Changing a minibinder against bacterial cysteine dioxygenase

An arginine sits on a strand of bacterial cysteine dioxygenase type I, its charged side chain standing out in a site with many nonpolar residues. This site is the target of a 64-residue minibinder. All structures and shifts in binding described here come from computation, not measurement.

Target sequence: MEPMDANTSHEHLSGNAVTWPAELDALRADPRHHRLLFENEIVRVLDTLIQPGDITELHTHCFAAALYVVSWSDFIRYDEKGNVILDSRSLSKTPEPNTALWTSAIDPHRLRNVGTAPLHIISTELKLYHETV

Starting binder: MMTEQEKVLKYFQDIIDNPSYAEKPKEAARILKEVIEKYYPDGLDEEGILKIKEYYEEKFIQWA

Computed backbone of the complex, before any changes:
């Protein structure tokens, strides 16, 4: 099998993964809000910071991650067509700062901070973990 | 006064009926609403029904 070149999309990897162009990766598509802190062959650690009133570019995270919440704010997440996926203002509970969460890989989306605090998350992405169902 | 189960079913129905929502959250809401109605017609306890709502929310709260 031929290796992927830098400008092509990834193969479908998980049970519901869709091939996405590499340009949609958070670090490439939305460098204003995603900063690389550390990477090796096992993990990638991102610093995500979205100020009140700001919205990201369309981007994806292709790895599941453990998240540390530095600061939480309400958000609306939109799909690539601009439709709402989730409005955090309707959630039963929200995480507190200085707590940890888990997330699966995320299809392309935009995230808008509609709250009054910075949305600030440190994510440790698991590069070798393969999600099932 | 609505029970917690009635509140959760309404939460899912409001998503299903909202034209601004993407199809994936609507589909998940339809599935979970149907599971509750079909398999728990006499209701879940309050803790159980809230766990179902939290399960739904966790699928879509995913991060940045």
């Amino acid at each position: 099998m031929e290796p992927m070149d830098a400008n092509t999309s990834h193969e479908h990897l998980s049970g519901n993964a869709v091939t996405w162009p590499a340009e949609l990766d958070a670090l490439r598509a939305d460098p204003r809000h995603h900063r690389l802190l550390f990477e090796n062959e096992i993990v990638r650690v991102l610093d995500t910071l979205i100020q009140p009133g700001d919205i990201t570019e369309l981007h994806t995270h292709c790895f599941a991650a453990a998240l540390y919440v530095v600061s939480w704010s309400d958000f609306i997440r939109y799909d690539e067509k601009g439709n709402v996926i989730l409005d955090s203002r309707s959630l039963s509970k929200t995480p507190e700062p200085n707590t940890a969460l888990w997330t699966s890989a995320i299809d392309p989306h935009r995230l808008r901070n509609v709250g009054t605090a910075p949305l600030h998350i440190i994510s440790t992405e698991l590069k070798l973990y393969h999600e099932t169902v | 006064m609505m029970t917690e189960q009635e509140k959760v079913l309404k939460y899912f129905q409001d998503i299903i009926d909202n034209p601004s929502y993407a199809e994936k959250p609507k589909e998940a809401a339809r599935i979970l609403k149907e599971v509750i109605e079909k398999y728990y017609p006499d209701g879940l306890d309050e803790e159980g029904i809230l766990k179902i709502k939290e399960y739904y929310e966790e699928k879509f709260i995913q991060w940045a």

Each trial changes the baseline, meaning the best binder so far.

Trial 1. What follows from Tyr21→Ala, in a binder loop, together with Ala64→Ile, at the tip of its tail?

Prediction: The variant is predicted to bind far worse. In the baseline, Tyr21 rests against target Val84, while Ala64 touches target Thr48 and hydrogen-bonds through its backbone to target His34 and His61. The variant cannot be placed reliably, and neither change can be singled out.

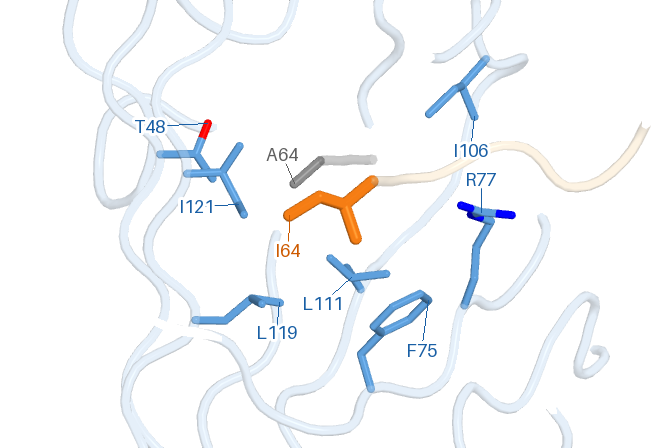
Ala64→Ile near target Thr48, Phe75 and Ile121, with the old side chain gray, the new one orange and target residues blue. Here and below, any dashes link polar atoms that lie close in one sampled model; the text follows the consensus of the predictions, so the two can differ.

Trial 2. How do Tyr11→His in the first helix and Phe60→Asn in the third fare?

Prediction: Predicted affinity falls steeply. Tyr11 only grazes target Ser90, whereas Phe60 lies against target Ile85 and Leu86, its backbone bonding to target Arg77. Small, polar asparagine probably suits that greasy patch poorly, though the variant has no dependable placement and histidine may contribute.

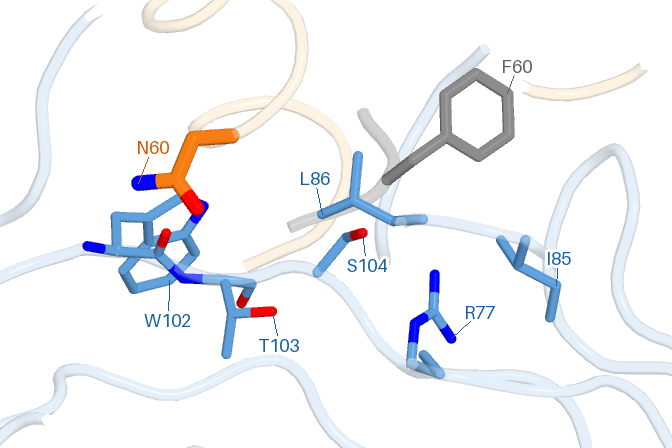
Phe60→Asn, overlaid on the earlier pose, beside target Arg77, Ile85 and Leu86.

Trial 3. What if Tyr21→Ala is paired with the neighbouring Ala22→Ser?

Prediction: The pair comes out far behind in the prediction. The baseline loop holds target Val84 through Tyr21's ring and the backbones of binder Ser20 and Ala22. Serine can make the same backbone bond in principle, so the missing ring is a plausible cause, but the variant's position is uncertain.

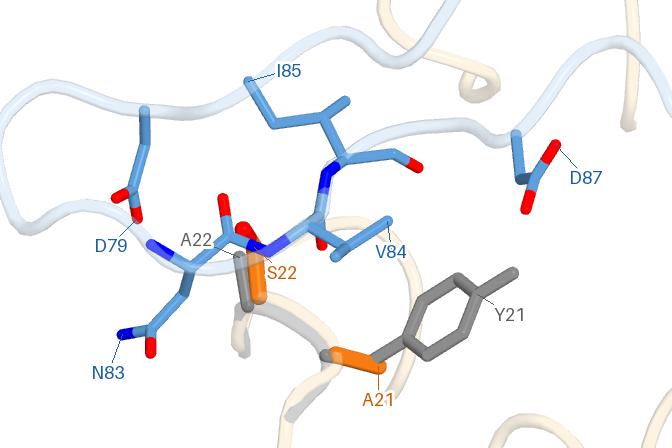
Tyr21→Ala and Ala22→Ser, overlaid on the earlier pose, near target Asn83, Val84 and Ile85.

Trial 4. What do Ala22→Ile and, in the second helix, Pro25→Ser do?

Prediction: Predicted affinity is much lower. Ala22 pairs with the backbone of target Val84, and Pro25 leans on target Ile85. No convincing complex emerges for the variant. Branched isoleucine may crowd the pairing, or serine may be a poor substitute for proline's rigid, nonpolar ring.

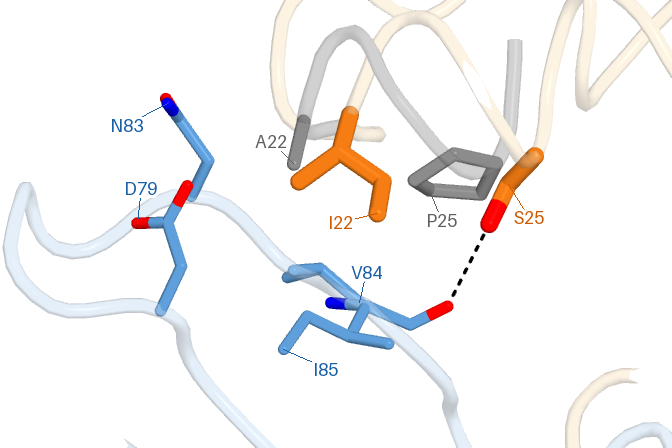
Ala22→Ile and Pro25→Ser beside target Asp79, Val84 and Ile85.

Trial 5. What is the effect of Gln62→Gly in the tail?

Prediction: The variant is predicted to bind far better and becomes the baseline. Glutamine hydrogen-bonds to target Ser104 and lies against Ile106, while glycine merely brushes target Leu67, Arg77, Thr103 and Ile106. These contacts do not explain the gain. Glycine's backbone freedom may let the tail settle with less strain.

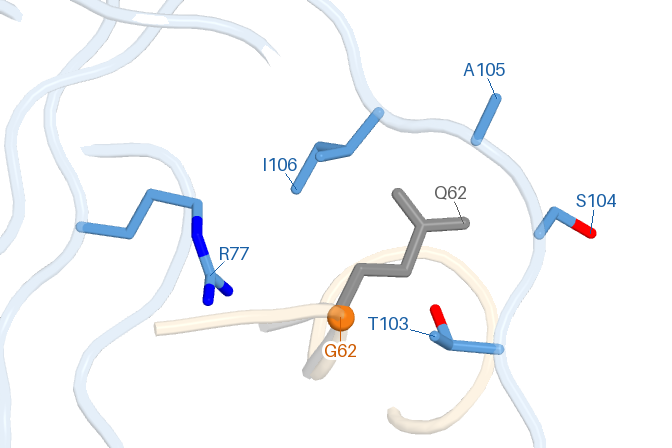
Gln62→Gly near target Arg77, Ser104 and Ile106.

Trial 6. How does the binder respond to Tyr55→Leu in the third helix and Trp63→Gly in the tail?

Prediction: Predicted affinity rises, and both changes are kept. Neither residue at binder position 55 makes lasting contact. Trp63 covers a broad target surface including His61, Leu67 and Ile106. Glycine gives that up but keeps the backbone hydrogen bond to target Arg77 and adds one to Thr103, while binder Ala64 regains its bond to target His34. The tail may fit better without the bulk, although Leu55 could also matter.

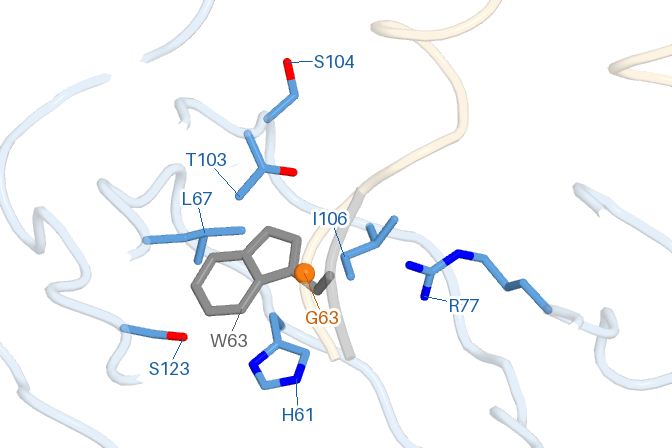
Trp63→Gly among target His61, Leu67, Arg77 and Thr103.

Trial 7. What comes of Glu57→Asp in the third helix with Ala64→Pro?

Prediction: The pair comes out ahead in the prediction and joins the baseline. The shorter Asp57 still touches target Leu91 and bonds to the backbone of Ser92, but loses glutamate's other contacts with that serine. Pro64 retains backbone bonds to target His34 and His59 and contact with Thr48, and also reaches target Ile121. Binder Gly62 gains a backbone bond to target Arg77, while binder Ile61 leaves target Leu86. Proline's added nonpolar contact may help, but its share is not isolated.

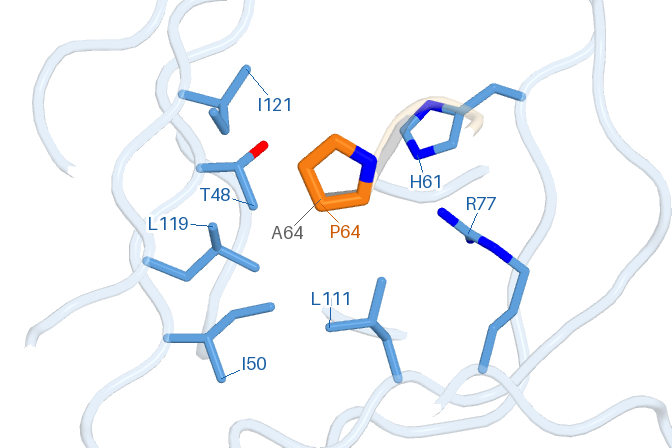
Ala64→Pro near target Thr48, Ile50 and Ile121.

Trial 8. What happens with Ile61→Val, where the tail begins?

Prediction: Predicted affinity falls, so isoleucine stays. Both residues touch target Leu91 and bond through the backbone to Arg77, but valine meets target Leu86 instead of Trp72. Binder Asp57 also loses its bond to target Ser92. New contacts, from binder Ala22 to target Asp79 and binder Phe60 to target Arg77, apparently fail to compensate. Isoleucine's longer reach seems useful here.

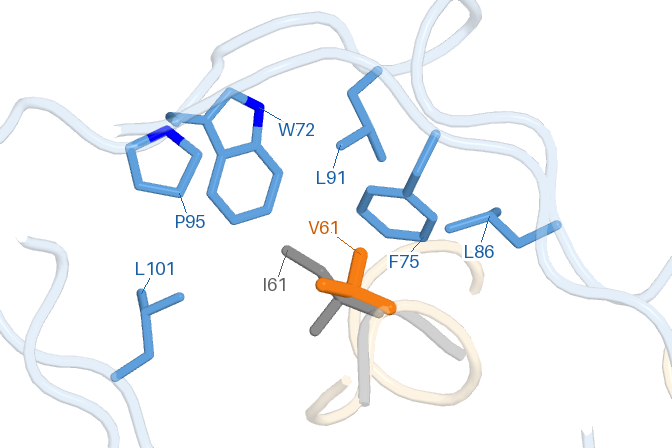
Ile61→Val among target Trp72, Leu86 and Leu91.

Trial 9. What does Tyr21→Ala do alone?

Prediction: The variant is predicted to bind much worse. Contact with target Val84 disappears at this position, the binder shifts, and its Tyr11 loses a hydrogen bond to target Ser90. The ring probably anchors the loop, and its removal may have contributed in trials 1 and 3.

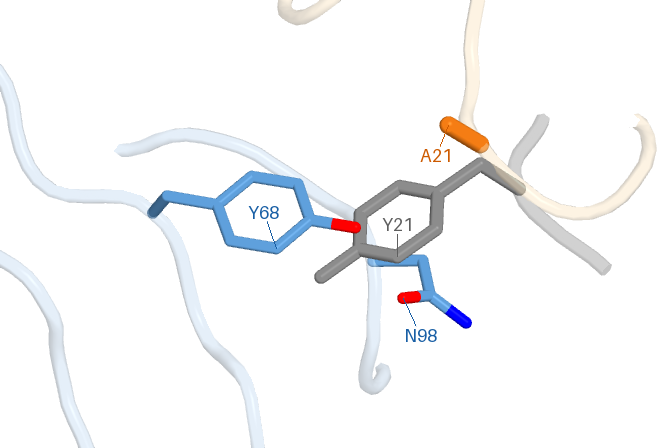
Tyr21→Ala, with the old binder overlaid on the new pose, near target Tyr68 and Asn98.

Trial 10. How do Tyr21→Asp and Phe60→Tyr compare with the baseline?

Prediction: They come out far behind in the prediction. The binder sits differently: Asp21 has no stable partner in place of target Val84, and Tyr60 meets target Leu91 rather than Ile85 and Leu86. Both changes add polarity where the baseline faces nonpolar side chains, so either could be responsible.

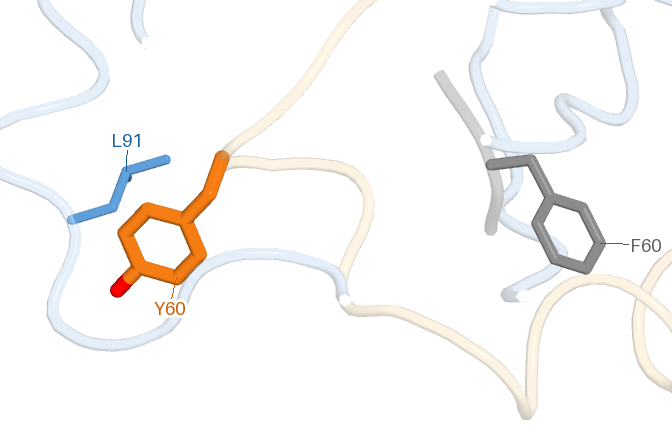
Phe60→Tyr, with the old binder overlaid on the new pose, beside target Leu91.

Trial 11. What about Ala22→Ile with Glu54→Asp in the third helix?

Prediction: Predicted affinity falls sharply. The baseline's Ala22 bonds to the backbone of target Val84, and its Glu54 forms a salt bridge with target Lys93. The variant has no trustworthy placement. Isoleucine may crowd the loop, as suggested in trial 4, and aspartate may be too short for the bridge.

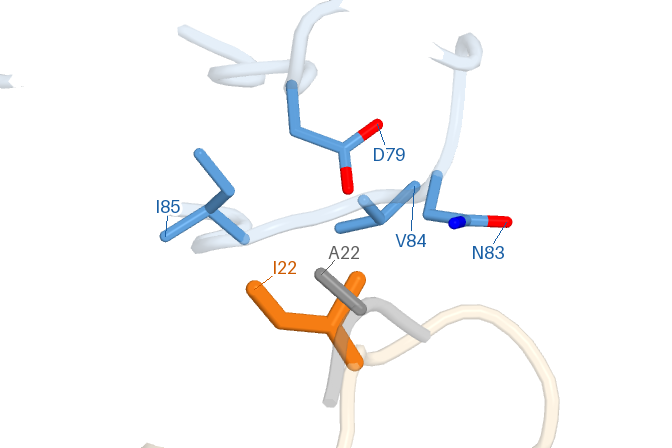
Ala22→Ile near target Asp79, Asn83 and Val84.

Trial 12. What results from Tyr21→Phe with Lys24→Glu in the second helix?

Prediction: Predicted affinity is lower. Phenylalanine preserves the contact with target Val84, but glutamate replaces a salt bridge to target Asp107 with neighbouring negative charges. Binder Asp57 loses its bond to target Ser92, and binder Ile61 trades target Trp72 for Leu86. Repulsion is a reasonable explanation, though the lost tyrosine hydroxyl cannot be excluded.

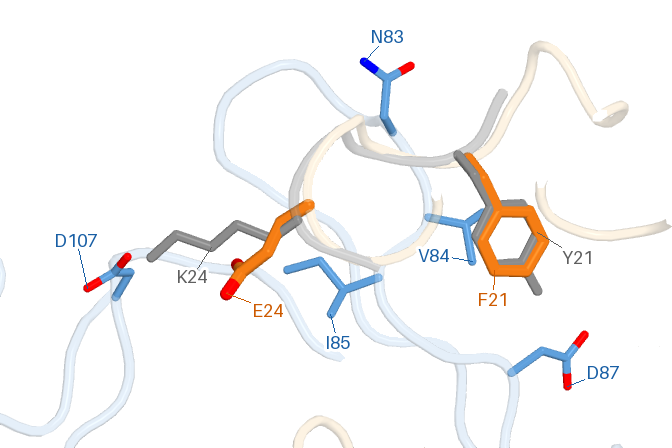
Tyr21→Phe and Lys24→Glu with target Val84, Asp87 and Asp107.

Trial 13. Where do Tyr11→Gln and Ala22→Phe leave the design?

Prediction: It is predicted to bind far worse. In the baseline, Tyr11 touches and hydrogen-bonds to target Ser90, and Ala22 pairs with target Val84. The variant's contacts are too uncertain to read. A large ring may obstruct the backbone pairing, and losing Tyr11 may add to the cost.

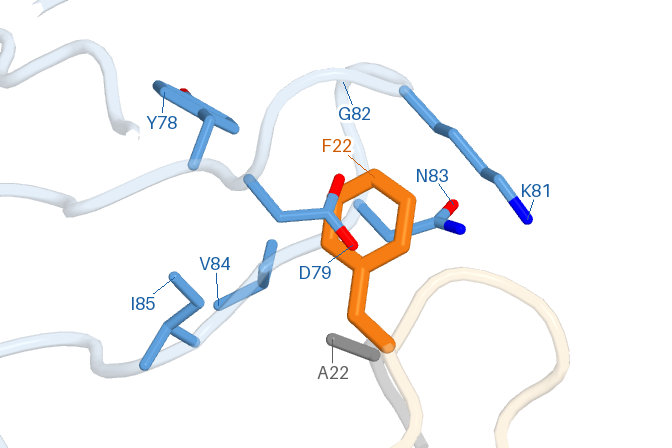
Ala22→Phe, overlaid on the earlier pose, near target Asp79, Asn83 and Val84.

Trial 14. How does Pro25→Met fare?

Prediction: Predicted affinity is far lower. Proline rests on target Ile85, whereas methionine meets target Tyr68 in a different binding arrangement. Since methionine is also nonpolar, proline's compact shape or rigidity probably matters.

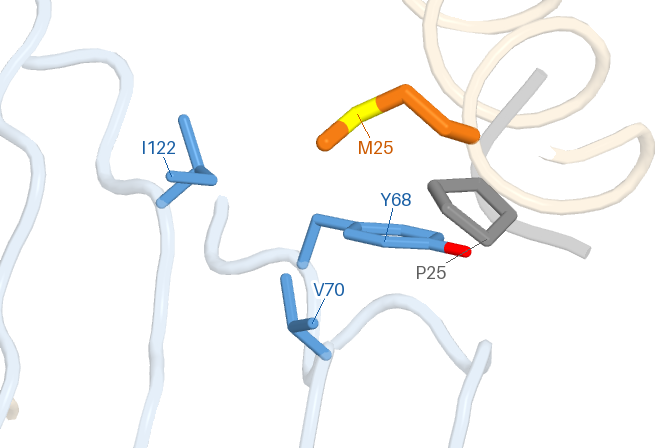
Pro25→Met, with the old binder overlaid on the new pose, near target Tyr68, Val70 and Ile122.

Trial 15. What does Gly63→Glu do?

Prediction: The variant comes out far behind in the prediction. Glycine's backbone bonds to target Arg77. Glutamate, despite a charge complementary to arginine, finds no lasting partner, and the binder sits differently. This position seems to reward backbone fit over side-chain chemistry.

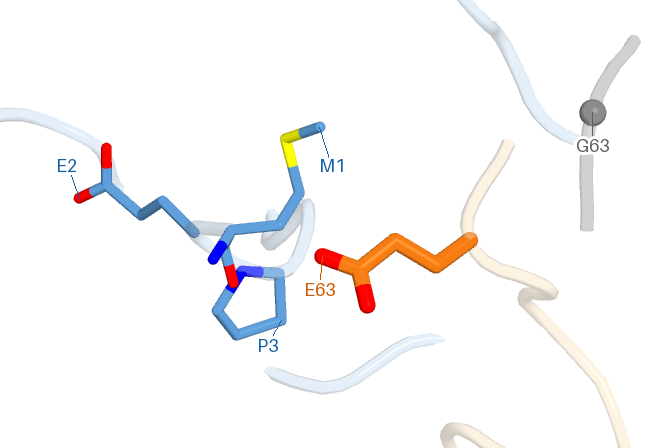
Gly63→Glu, with the old binder overlaid on the new pose, near target Met1, Glu2 and Pro3.

Trial 16. What follows from Lys24→Leu with Glu54→Val?

Prediction: Predicted affinity falls a long way. The salt bridges to target Asp107 and Lys93 vanish, and neither nonpolar replacement makes a stable contact. Charge pairing appears valuable, although the separate contributions are unknown.

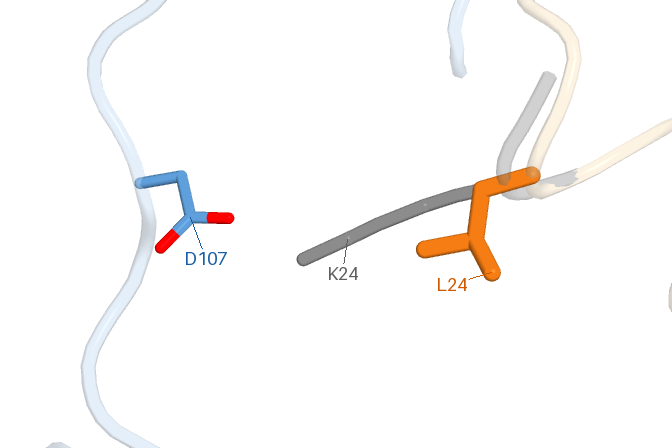
Lys24→Leu beside target Asp107.

The best design is the one from trial 7, carrying Tyr55→Leu, Glu57→Asp, Gln62→Gly, Trp63→Gly and Ala64→Pro. It is predicted to bind far better than the starting binder, and its interface is modelled with confidence.

Final binder: MMTEQEKVLKYFQDIIDNPSYAEKPKEAARILKEVIEKYYPDGLDEEGILKIKELYDEKFIGGP

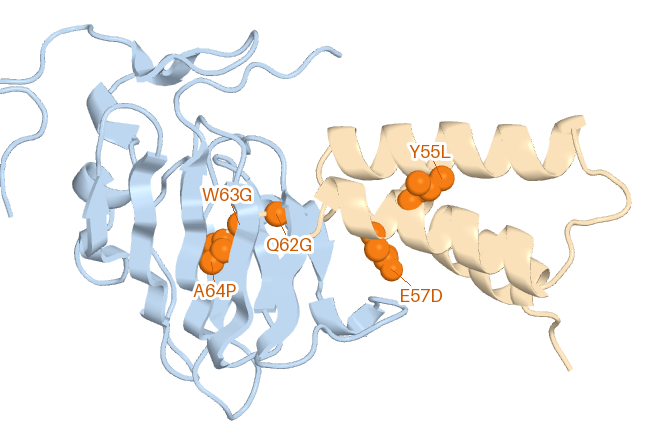
The whole final complex, with the target pale blue, the binder pale orange and the side chains that differ from the start as orange spheres.

The predictions favor a binder that combines backbone hydrogen bonds with well-fitted nonpolar contacts. Along target Val84 and Ile85, that means backbone pairing from binder positions 20 and 22, an aromatic ring at 21, proline at 25 and probably a small residue at 22. Binder Phe60 covers target Ile85 and Leu86, and binder Ile61 reaches target Trp72 and Leu91. In the tail, glycines at 62 and 63 offer their backbones to target Arg77, and proline at 64 fits against target Thr48 and Ile121.

On evidence from paired changes, the predictions also favor a positive residue at binder position 24 facing target Asp107, glutamate at 54 facing target Lys93, and Tyr11 and Asp57 bonding to target Ser90 and Ser92. They argue against removing the ring at 21, replacing Pro25, shortening Ile61 or placing large side chains at 62 and 63. Less certainly, they disfavor bulk at 22, polarity at 60 and loss of the salt bridges.